Editing a nanobody against a streptococcal SH3 domain

The target is an SH3 domain-containing protein from Streptococcus: MQNIPEQGSYTFNEVVEVKNEPKMSAPTEFTFEKGFKLGYYDKVLEADNYQWISYVSYGGLRRYVLIN

The starting nanobody, numbered sequentially along its chain: EVQLVESGGGLVQAGDSLRLSCTASGRTISNSMVAWFRQAPGKEREFVSVIMVKSGSTDYADSVRGRFSISADSAKNTVYLQMNSLKPEDTAVYYCAVSASGSGYNPNPEENFAHWGQGTQVTVSS

Structure prediction before any mutation:
């Protein structure tokens, strides 16, 4: 588990999957490409044996990004 | 030079449908975020909907979820906003916008978008 701030920005060093649940089995809604900056996340969690960051989309949906 | 042209606005009655179009020139939109915003008289411009064109994934403001549908036709370099069950509260100038190359996902959605159309008026009478 990485020690990262509980909120902030995150720049991805690889293609990452964005999901609506913090589960590996959940459908991938879309990806962020290598080098893409998520300008805000407000939650860090461990779920399904992985570390996730999470943000609320412009439309109010909670999204989860696998980082570890 | 990137240019966006909106069309499809007009005057309709509550409960009607309209489809807005946004056609881009000067750049393909296939790897872009394309969004609709709107501004009603006396109010701040607000987010309506966005599409991640490559994946087809969409997001909507709560006030329009279930009534509006955003889609893209990459072959025509065009994004659509299908607006159903229109209400007087939907009256606004609607703008389309496309993200800059190498973009991020900023806390203020307007900061993601480098290129904006001139807007198209939608008026919904009761």
């Amino acid at each position: 588990m990485q020690n990262i701030p509980e909120q902030g920005s995150y720049t991805f060093n690889e293609v990452v999957e964005v999901k609506n649940e913090p589960k590996m089995s959940a459908p991938t809604e879309f990806t962020f490409e290598k080098g893409f900056k998520l300008g805000y996340y407000d939650k860090v969690l461990e779920a399904d044996n992985y570390q996730w960051i999470s943000y609320v989309s412009y439309g109010g949906l909670r999204r989860y990004v696998l980082i570890n | 030079e990137v240019q966006l042209v909106e069309s499809g606005g007009g005057l309709v009655q509550a409960g009607d449908s309209l489809r807005l179009s946004c056609t881009a020139s000067g750049r393909t939109i296939s790897n872009s975020m394309v969004a609709w915003f709107r501004q009603a008289p006396g109010k701040e411009r607000e987010f309506v909907s966005v599409i991640m064109v490559k994946s087809g994934s969409t997001d909507y403001a709560d006030s329009v979820r279930g009534r509006f549908s955003i889609s893209a036709d990459s072959a025509k370099n065009t994004v659509y906003l299908q607006m159903n069950s229109l209400k007087p509260e939907d009256t606004a100038v609607y703008y389309c916008a496309v993200s800059a190359s190498g973009s991020g996902y900023n806390p203020n959605p307007e900061e993601n978008f480098a290129h904006w159309g001139q807007g198209t008026q939608v008026t919904v009478s009761s």

All structures and binding changes here are computed predictions, with nothing measured.

Step 1 changes the binder's serine 57 to arginine and glycine 104 to tryptophan. Ser57, in CDR2, rests on target Phe30, while Gly104, in CDR3, grazes target Phe36 and Lys37. Is this variant the better binder?

Prediction: No, far worse. No reliable bound arrangement emerges. Either large side chain may crowd the interface.

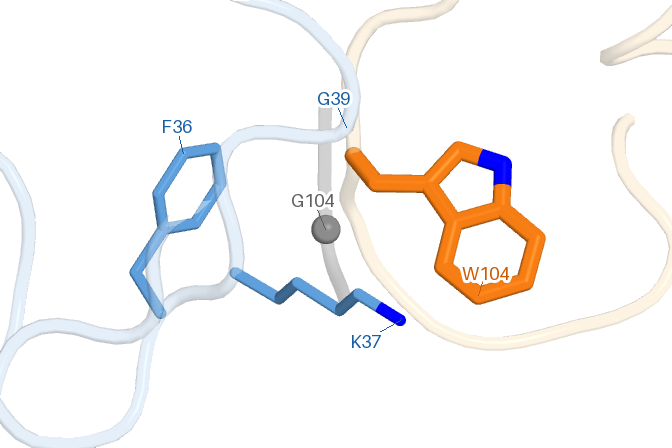
Glycine 104 to tryptophan near target Phe36, Lys37 and Gly39, with the old side chain gray, the new orange and the target blue. Throughout, dashed lines are the polar contacts of just the one model drawn; the text goes by what most predictions agree on, which may be fewer bonds.

Step 2 changes asparagine 112 to aspartate, at a CDR3 position that only brushes target Tyr58. What is that likely to do to binding?

Prediction: Likely enhance it. Asp112 lies against Tyr58 and hydrogen-bonds to it, plausibly because a carboxylate is a good acceptor for a tyrosine hydroxyl. Binder Val50 also reaches that ring, though binder Asn106 loses its backbone bond there. This becomes the working design.

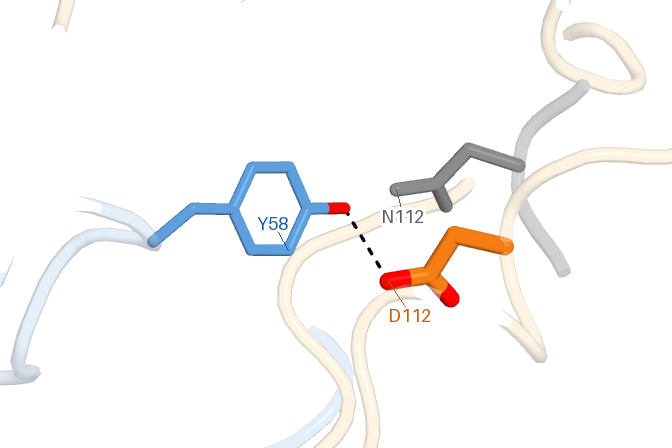
Asparagine 112 to aspartate beside target Tyr58.

Step 3 changes aspartate 59 to tyrosine. This CDR2 residue hydrogen-bonds to target Ser57 and the backbone of target Gly59. Would the binder hold on more firmly?

Prediction: No, far less firmly, with no dependable pose. An aromatic ring probably cannot replace a compact acceptor against this target loop.

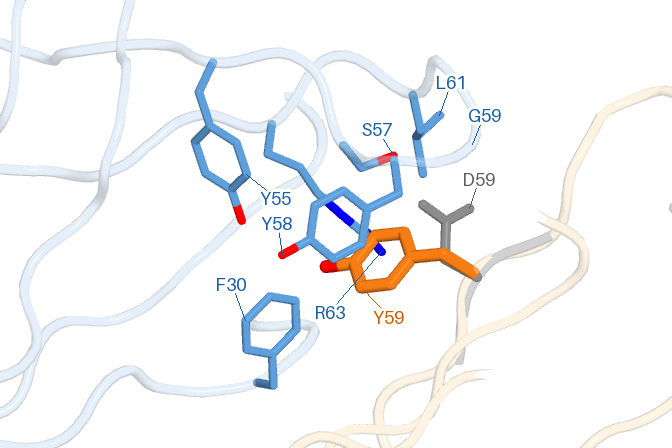
Aspartate 59 to tyrosine, overlaid on the earlier pose near target Ser57, Tyr58, Gly59 and Arg63.

Step 4 changes tyrosine 105 to leucine and asparagine 106 to serine, both in CDR3. Tyr105 sits among target Phe32, Leu38, Tyr55, Ser57 and Tyr58, and Asn106 touches target Gly39. Does this variant bind better?

Prediction: Yes, better. Leu105 keeps those neighbors except Ser57, along with backbone bonds to target Tyr40 and Tyr58, while Ser106 makes little contact. Leucine may fit this hydrophobic patch more comfortably, though either edit could be responsible. Both carry forward.

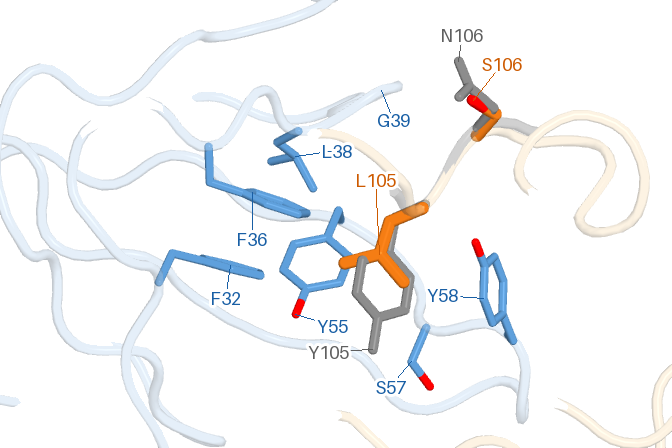
Tyrosine 105 to leucine and asparagine 106 to serine, with target Phe32, Leu38, Gly39, Tyr55 and Tyr58.

Step 5 changes asparagine 31 to histidine and proline 107 to glutamine. Asn31, in CDR1, has no steady partner, and Pro107, in CDR3, leans on target Tyr40. What should happen to binding?

Prediction: It likely improves. Gln107 stays against Tyr40, and His31 hydrogen-bonds to target Glu33. That new bond is a plausible cause, though the edits are not separated. Both join the working design.

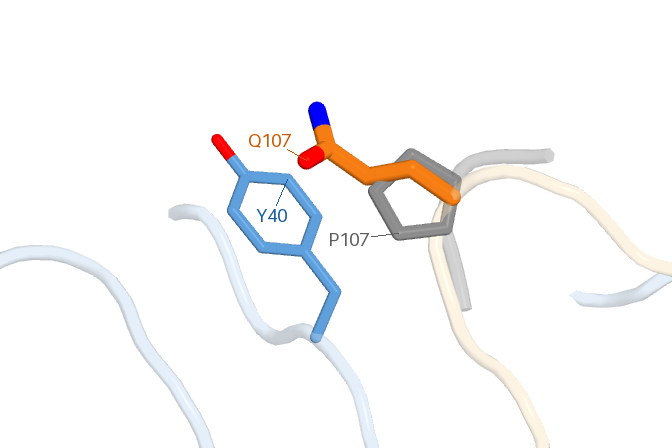
Proline 107 to glutamine beside target Tyr40.

Step 6 changes leucine 105 to tyrosine and serine 106 to alanine. Leu105 occupies the hydrophobic patch, now including target Phe36, and Ser106 skims target Gly39 and Tyr40. Would the grip be firmer?

Prediction: No, much weaker. Tyr105 trades Phe36 for target Ser57. CDR2 loses contacts with target Thr31, and binder Asp59 loses a salt bridge to target Arg63, suggesting that the pair shifts how the nanobody sits.

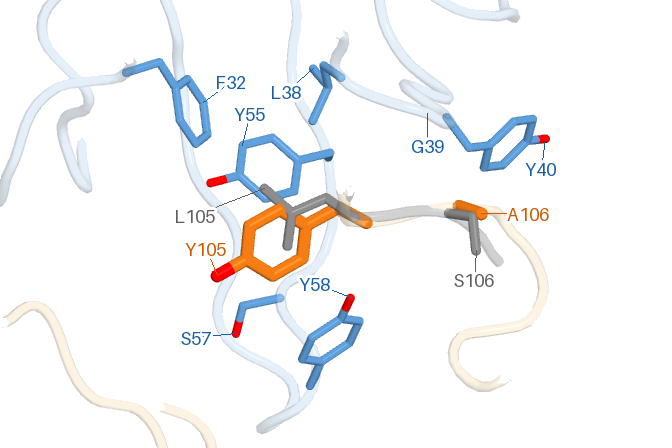
Leucine 105 to tyrosine and serine 106 to alanine, with target Phe32, Leu38, Tyr40 and Tyr55.

Step 7 changes glycine 102 to arginine and aspartate 112 to serine. Gly102, in CDR3, pairs backbone to backbone with target Lys37, and Asp112 bonds to target Tyr58. Is this the better binder?

Prediction: No, far worse, with no trustworthy complex. Losing the carboxylate could explain it, as could added bulk at 102.

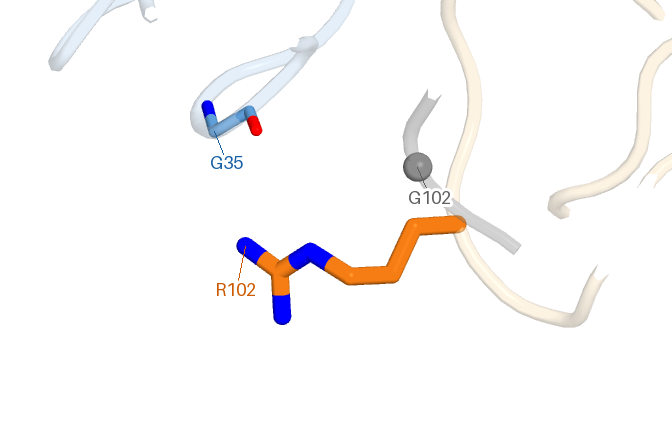
Glycine 102 to arginine, overlaid on the earlier pose near target Gly35.

Step 8 changes leucine 105 to asparagine, amid target Phe32, Phe36, Leu38, Tyr55 and Tyr58. What is the likely effect on binding?

Prediction: Likely a large loss, and the pose becomes uncertain. Asparagine is close to leucine in size but polar, so this single edit suggests the patch needs a hydrophobic occupant.

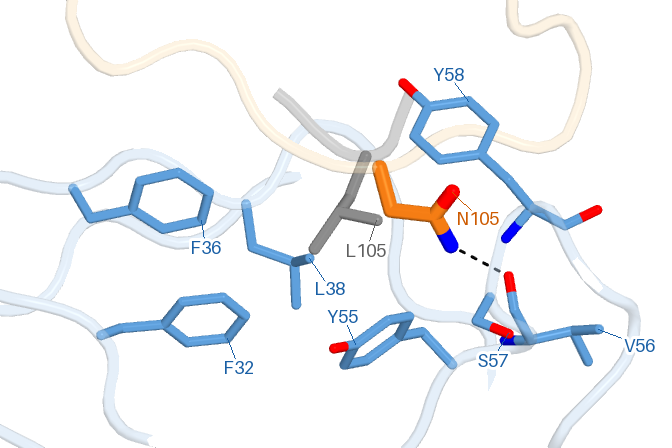
Leucine 105 to asparagine among target Phe32, Phe36, Leu38, Tyr55 and Tyr58.

Step 9 changes serine 55 to asparagine and aspartate 59 to arginine, both in CDR2. Ser55 touches target Thr31, while Asp59 bonds to the target's Ser57 to Gly59 stretch and pairs with Arg63. Would the binder hold tighter?

Prediction: No, far more loosely, without a credible pose. Arginine removes the acceptor and brings positive charge near Arg63, a likely culprit, although Asn55 may contribute.

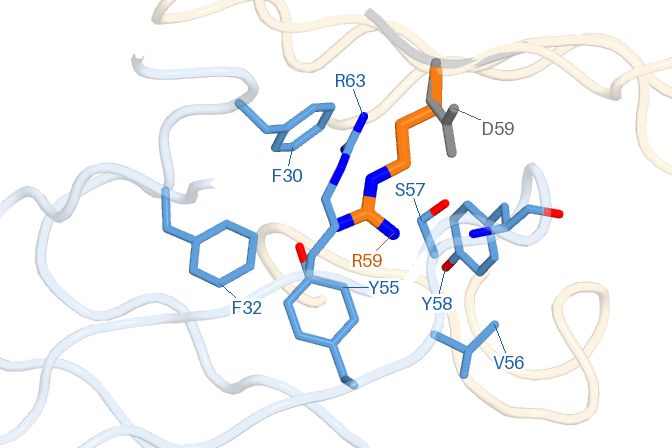
Aspartate 59 to arginine, overlaid on the earlier pose near target Ser57, Tyr58 and Arg63.

Step 10 changes glycine 104 to aspartate and phenylalanine 113 to leucine. Gly104 makes backbone bonds with target Lys37 and Gly39, and Phe113, in CDR3, lies against target Tyr58. Does this variant bind better?

Prediction: No, far worse. No convincing complex forms. Aspartate may disturb the backbone pairing, or leucine may cover Tyr58 less well.

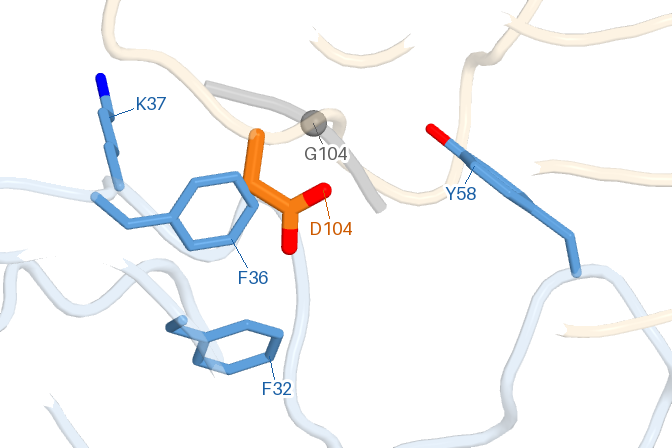
Glycine 104 to aspartate, overlaid on the earlier pose near target Phe36 and Lys37.

Step 11 changes serine 57 to threonine and serine 106 to asparagine. Binder Ser57 touches target Phe30 and bonds to the Thr31 backbone, while Ser106 skims target Gly39 and Tyr40. How is binding likely to respond?

Prediction: It likely drops sharply. Asn106 meets Gly39 and Thr57 keeps Phe30, but the Thr31 bond goes, as does binder Met52's contact with target Phe36. Even slightly larger residues may displace the loops.

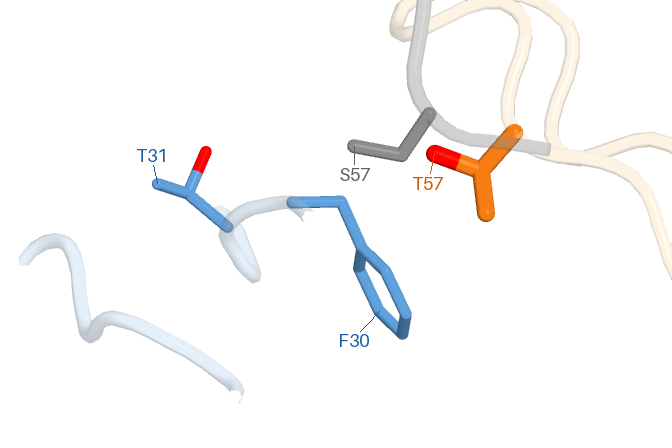
Serine 57 to threonine beside target Phe30 and Thr31.

Step 12 changes leucine 105 to tyrosine and glutamine 107 to proline. Leu105 fills the hydrophobic patch, and Gln107 rests on target Tyr40. Would the hold be firmer?

Prediction: No, less firm. Pro107 keeps Tyr40, but Tyr105 again misses target Phe36. Every comparison favors the variant carrying leucine, though none isolates that swap.

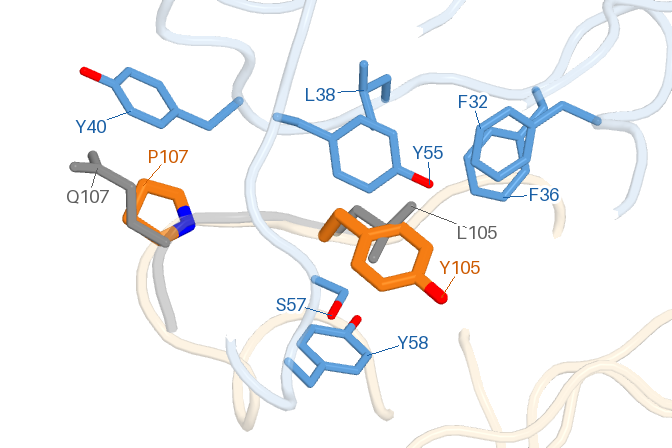
Leucine 105 to tyrosine and glutamine 107 to proline, with target Phe32, Phe36, Tyr40 and Tyr55.

Step 13 changes histidine 31 to asparagine and methionine 52 to leucine. His31 bonds to target Glu33, and Met52, in CDR2, spans target Phe30 and Phe36. Is this the better binder?

Prediction: No, worse. Asn31 finds no lasting partner, and Leu52 trades Phe36 for target Phe32. The lost bond or leucine's shorter reach could be responsible.

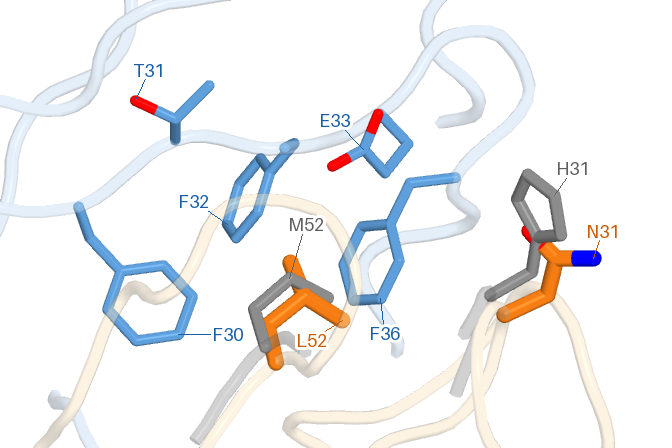
Methionine 52 to leucine and histidine 31 to asparagine, with target Phe30, Phe32, Glu33 and Phe36.

Step 14 changes serine 30 to threonine and serine 57 to glycine. Ser30, in CDR1, grazes target Glu33, and binder Ser57 contacts target Phe30 and Thr31. What is that likely to do to binding?

Prediction: Likely enhance it. Neither new residue makes much contact, but binder Ser55 now bonds to the Thr31 backbone, Met52 adds target Phe32, and His31 settles against Glu33. Glycine may let CDR2 seat better, despite the loss of Asp59's salt bridge. Both edits carry forward.

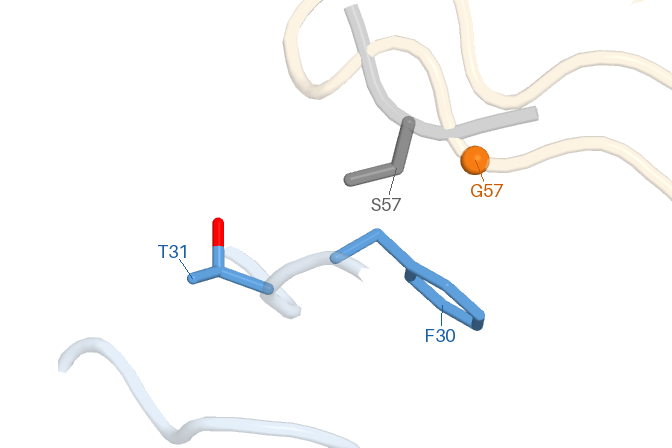
Serine 57 to glycine beside target Phe30 and Thr31.

Step 15 changes aspartate 59 to threonine and glycine 102 to isoleucine. Asp59 bonds to target Ser57 and the Tyr58 and Gly59 backbone, while Gly102 pairs with target Lys37. Would the binder hold more firmly?

Prediction: No, far less firmly. The pose is unreliable, as with each earlier replacement of Asp59, though isoleucine may share the blame.

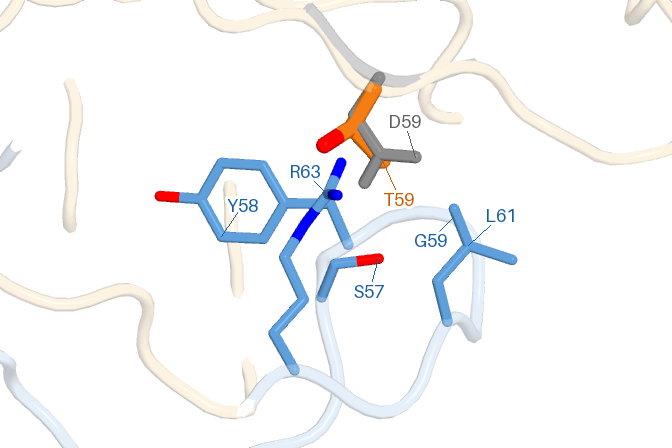
Aspartate 59 to threonine, overlaid on the earlier pose near target Ser57, Tyr58 and Gly59.

Step 16 changes glycine 104 to phenylalanine and serine 106 to threonine. Gly104 pairs with the backbone of target Lys37 and Gly39, and Ser106 lightly touches target Gly39, Tyr40 and Tyr58. Does this variant bind better?

Prediction: No, worse. Phe104 lies against Lys37 and Gly39 without those hydrogen bonds, and the Lys37 pairing slips from binder Gly102 to Ser103. A side chain at 104 probably obstructs the close approach of the backbones.

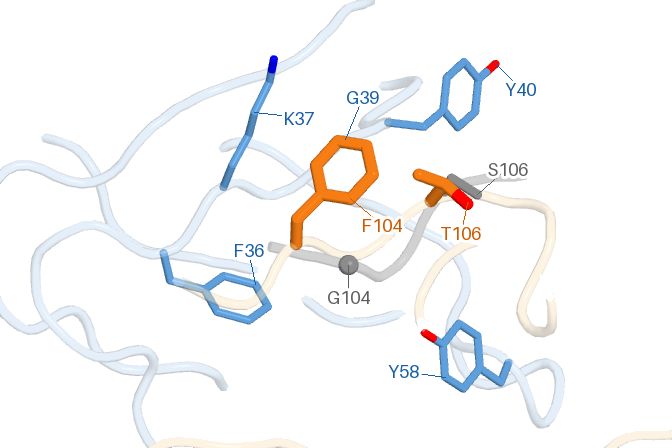
Glycine 104 to phenylalanine and serine 106 to threonine, with target Phe36, Lys37 and Gly39.

Step 17 changes lysine 54 to tyrosine and glycine 102 to arginine. Lys54, in CDR2, touches target Glu33, and Gly102 pairs with target Lys37. What should happen to binding?

Prediction: Likely nothing. Tyr54 stays against Glu33, while Arg102 keeps the backbone bond and adds a salt bridge to Glu33, for no net gain. Arginine can apparently fit, which points toward losing Asp112 as the trouble in step 7. The working design stays unchanged.

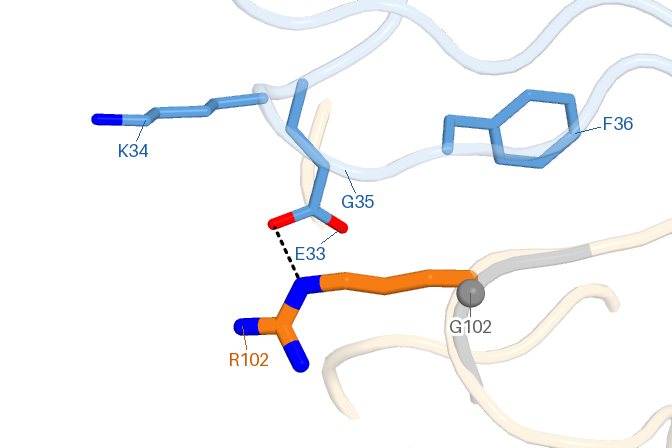
Glycine 102 to arginine near target Glu33, Gly35 and Phe36.

Step 18 changes serine 106 to phenylalanine, where the serine just brushes target Gly39, Tyr40 and Tyr58. Would the grip be firmer?

Prediction: No, weaker. Phe106 meets Gly39, but binder Leu105 loses target Phe36 and Ser55 no longer rests against target Thr31. The ring may nudge better contacts out of place.

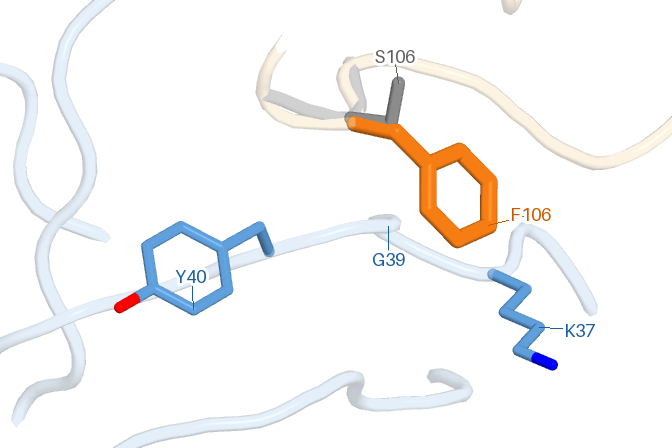
Serine 106 to phenylalanine near target Lys37, Gly39 and Tyr40.

Step 19 changes glycine 57 to threonine and glycine 102 to valine. Gly57 grazes target Phe30, and Gly102 pairs with target Lys37. Is this the better binder?

Prediction: No, far worse. Val102 keeps the backbone bond and Thr57 leans on Phe30, but binder Met52 loses Phe30 and His31 loses target Glu33. Either branched side chain may push the loops aside.

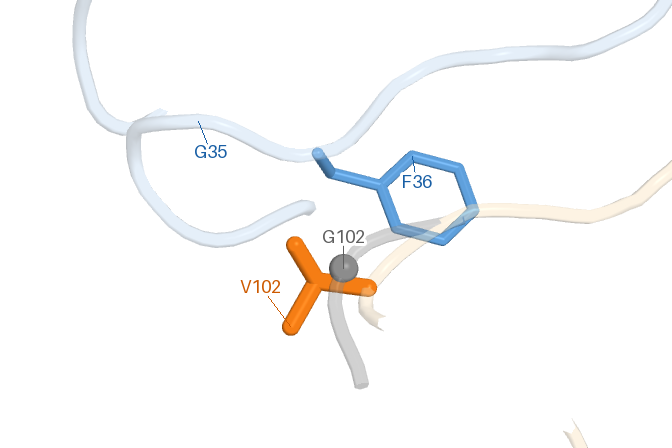
Glycine 102 to valine near target Gly35 and Phe36.

The best design is the one from step 14, predicted to bind far better than the start through a confidently modelled interface. It carries Thr30, His31, Gly57, Leu105, Ser106, Gln107 and Asp112.

Its sequence: EVQLVESGGGLVQAGDSLRLSCTASGRTITHSMVAWFRQAPGKEREFVSVIMVKSGGTDYADSVRGRFSISADSAKNTVYLQMNSLKPEDTAVYYCAVSASGSGLSQNPEEDFAHWGQGTQVTVSS

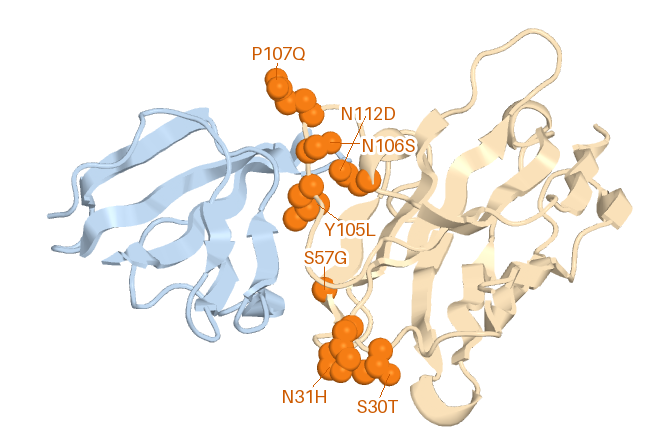
The final complex, with the target pale blue, the binder pale orange and changed side chains as orange spheres.

For this target, the predictions favor a hydrophobic residue at binder position 105, with leucine the best tried, against target Phe32, Phe36, Leu38 and Tyr55. They favor aspartate at 59 for the loop following target Ser57, and aspartate at 112 for target Tyr58, which binder Met33, Phe47, Val50, Pro109 and Phe113 also surround. Paired edits lend support to histidine at 31 for target Glu33 and methionine at 52 across the target's phenylalanines.

Elsewhere, small residues fare best: glycine at 104 for backbone pairing, glycine at 57 and serine at 106. The predictions argue against a polar amide at 105, replacing either aspartate, and bulk at those small positions. Branched residues at 102 are also suspect, though never tested alone.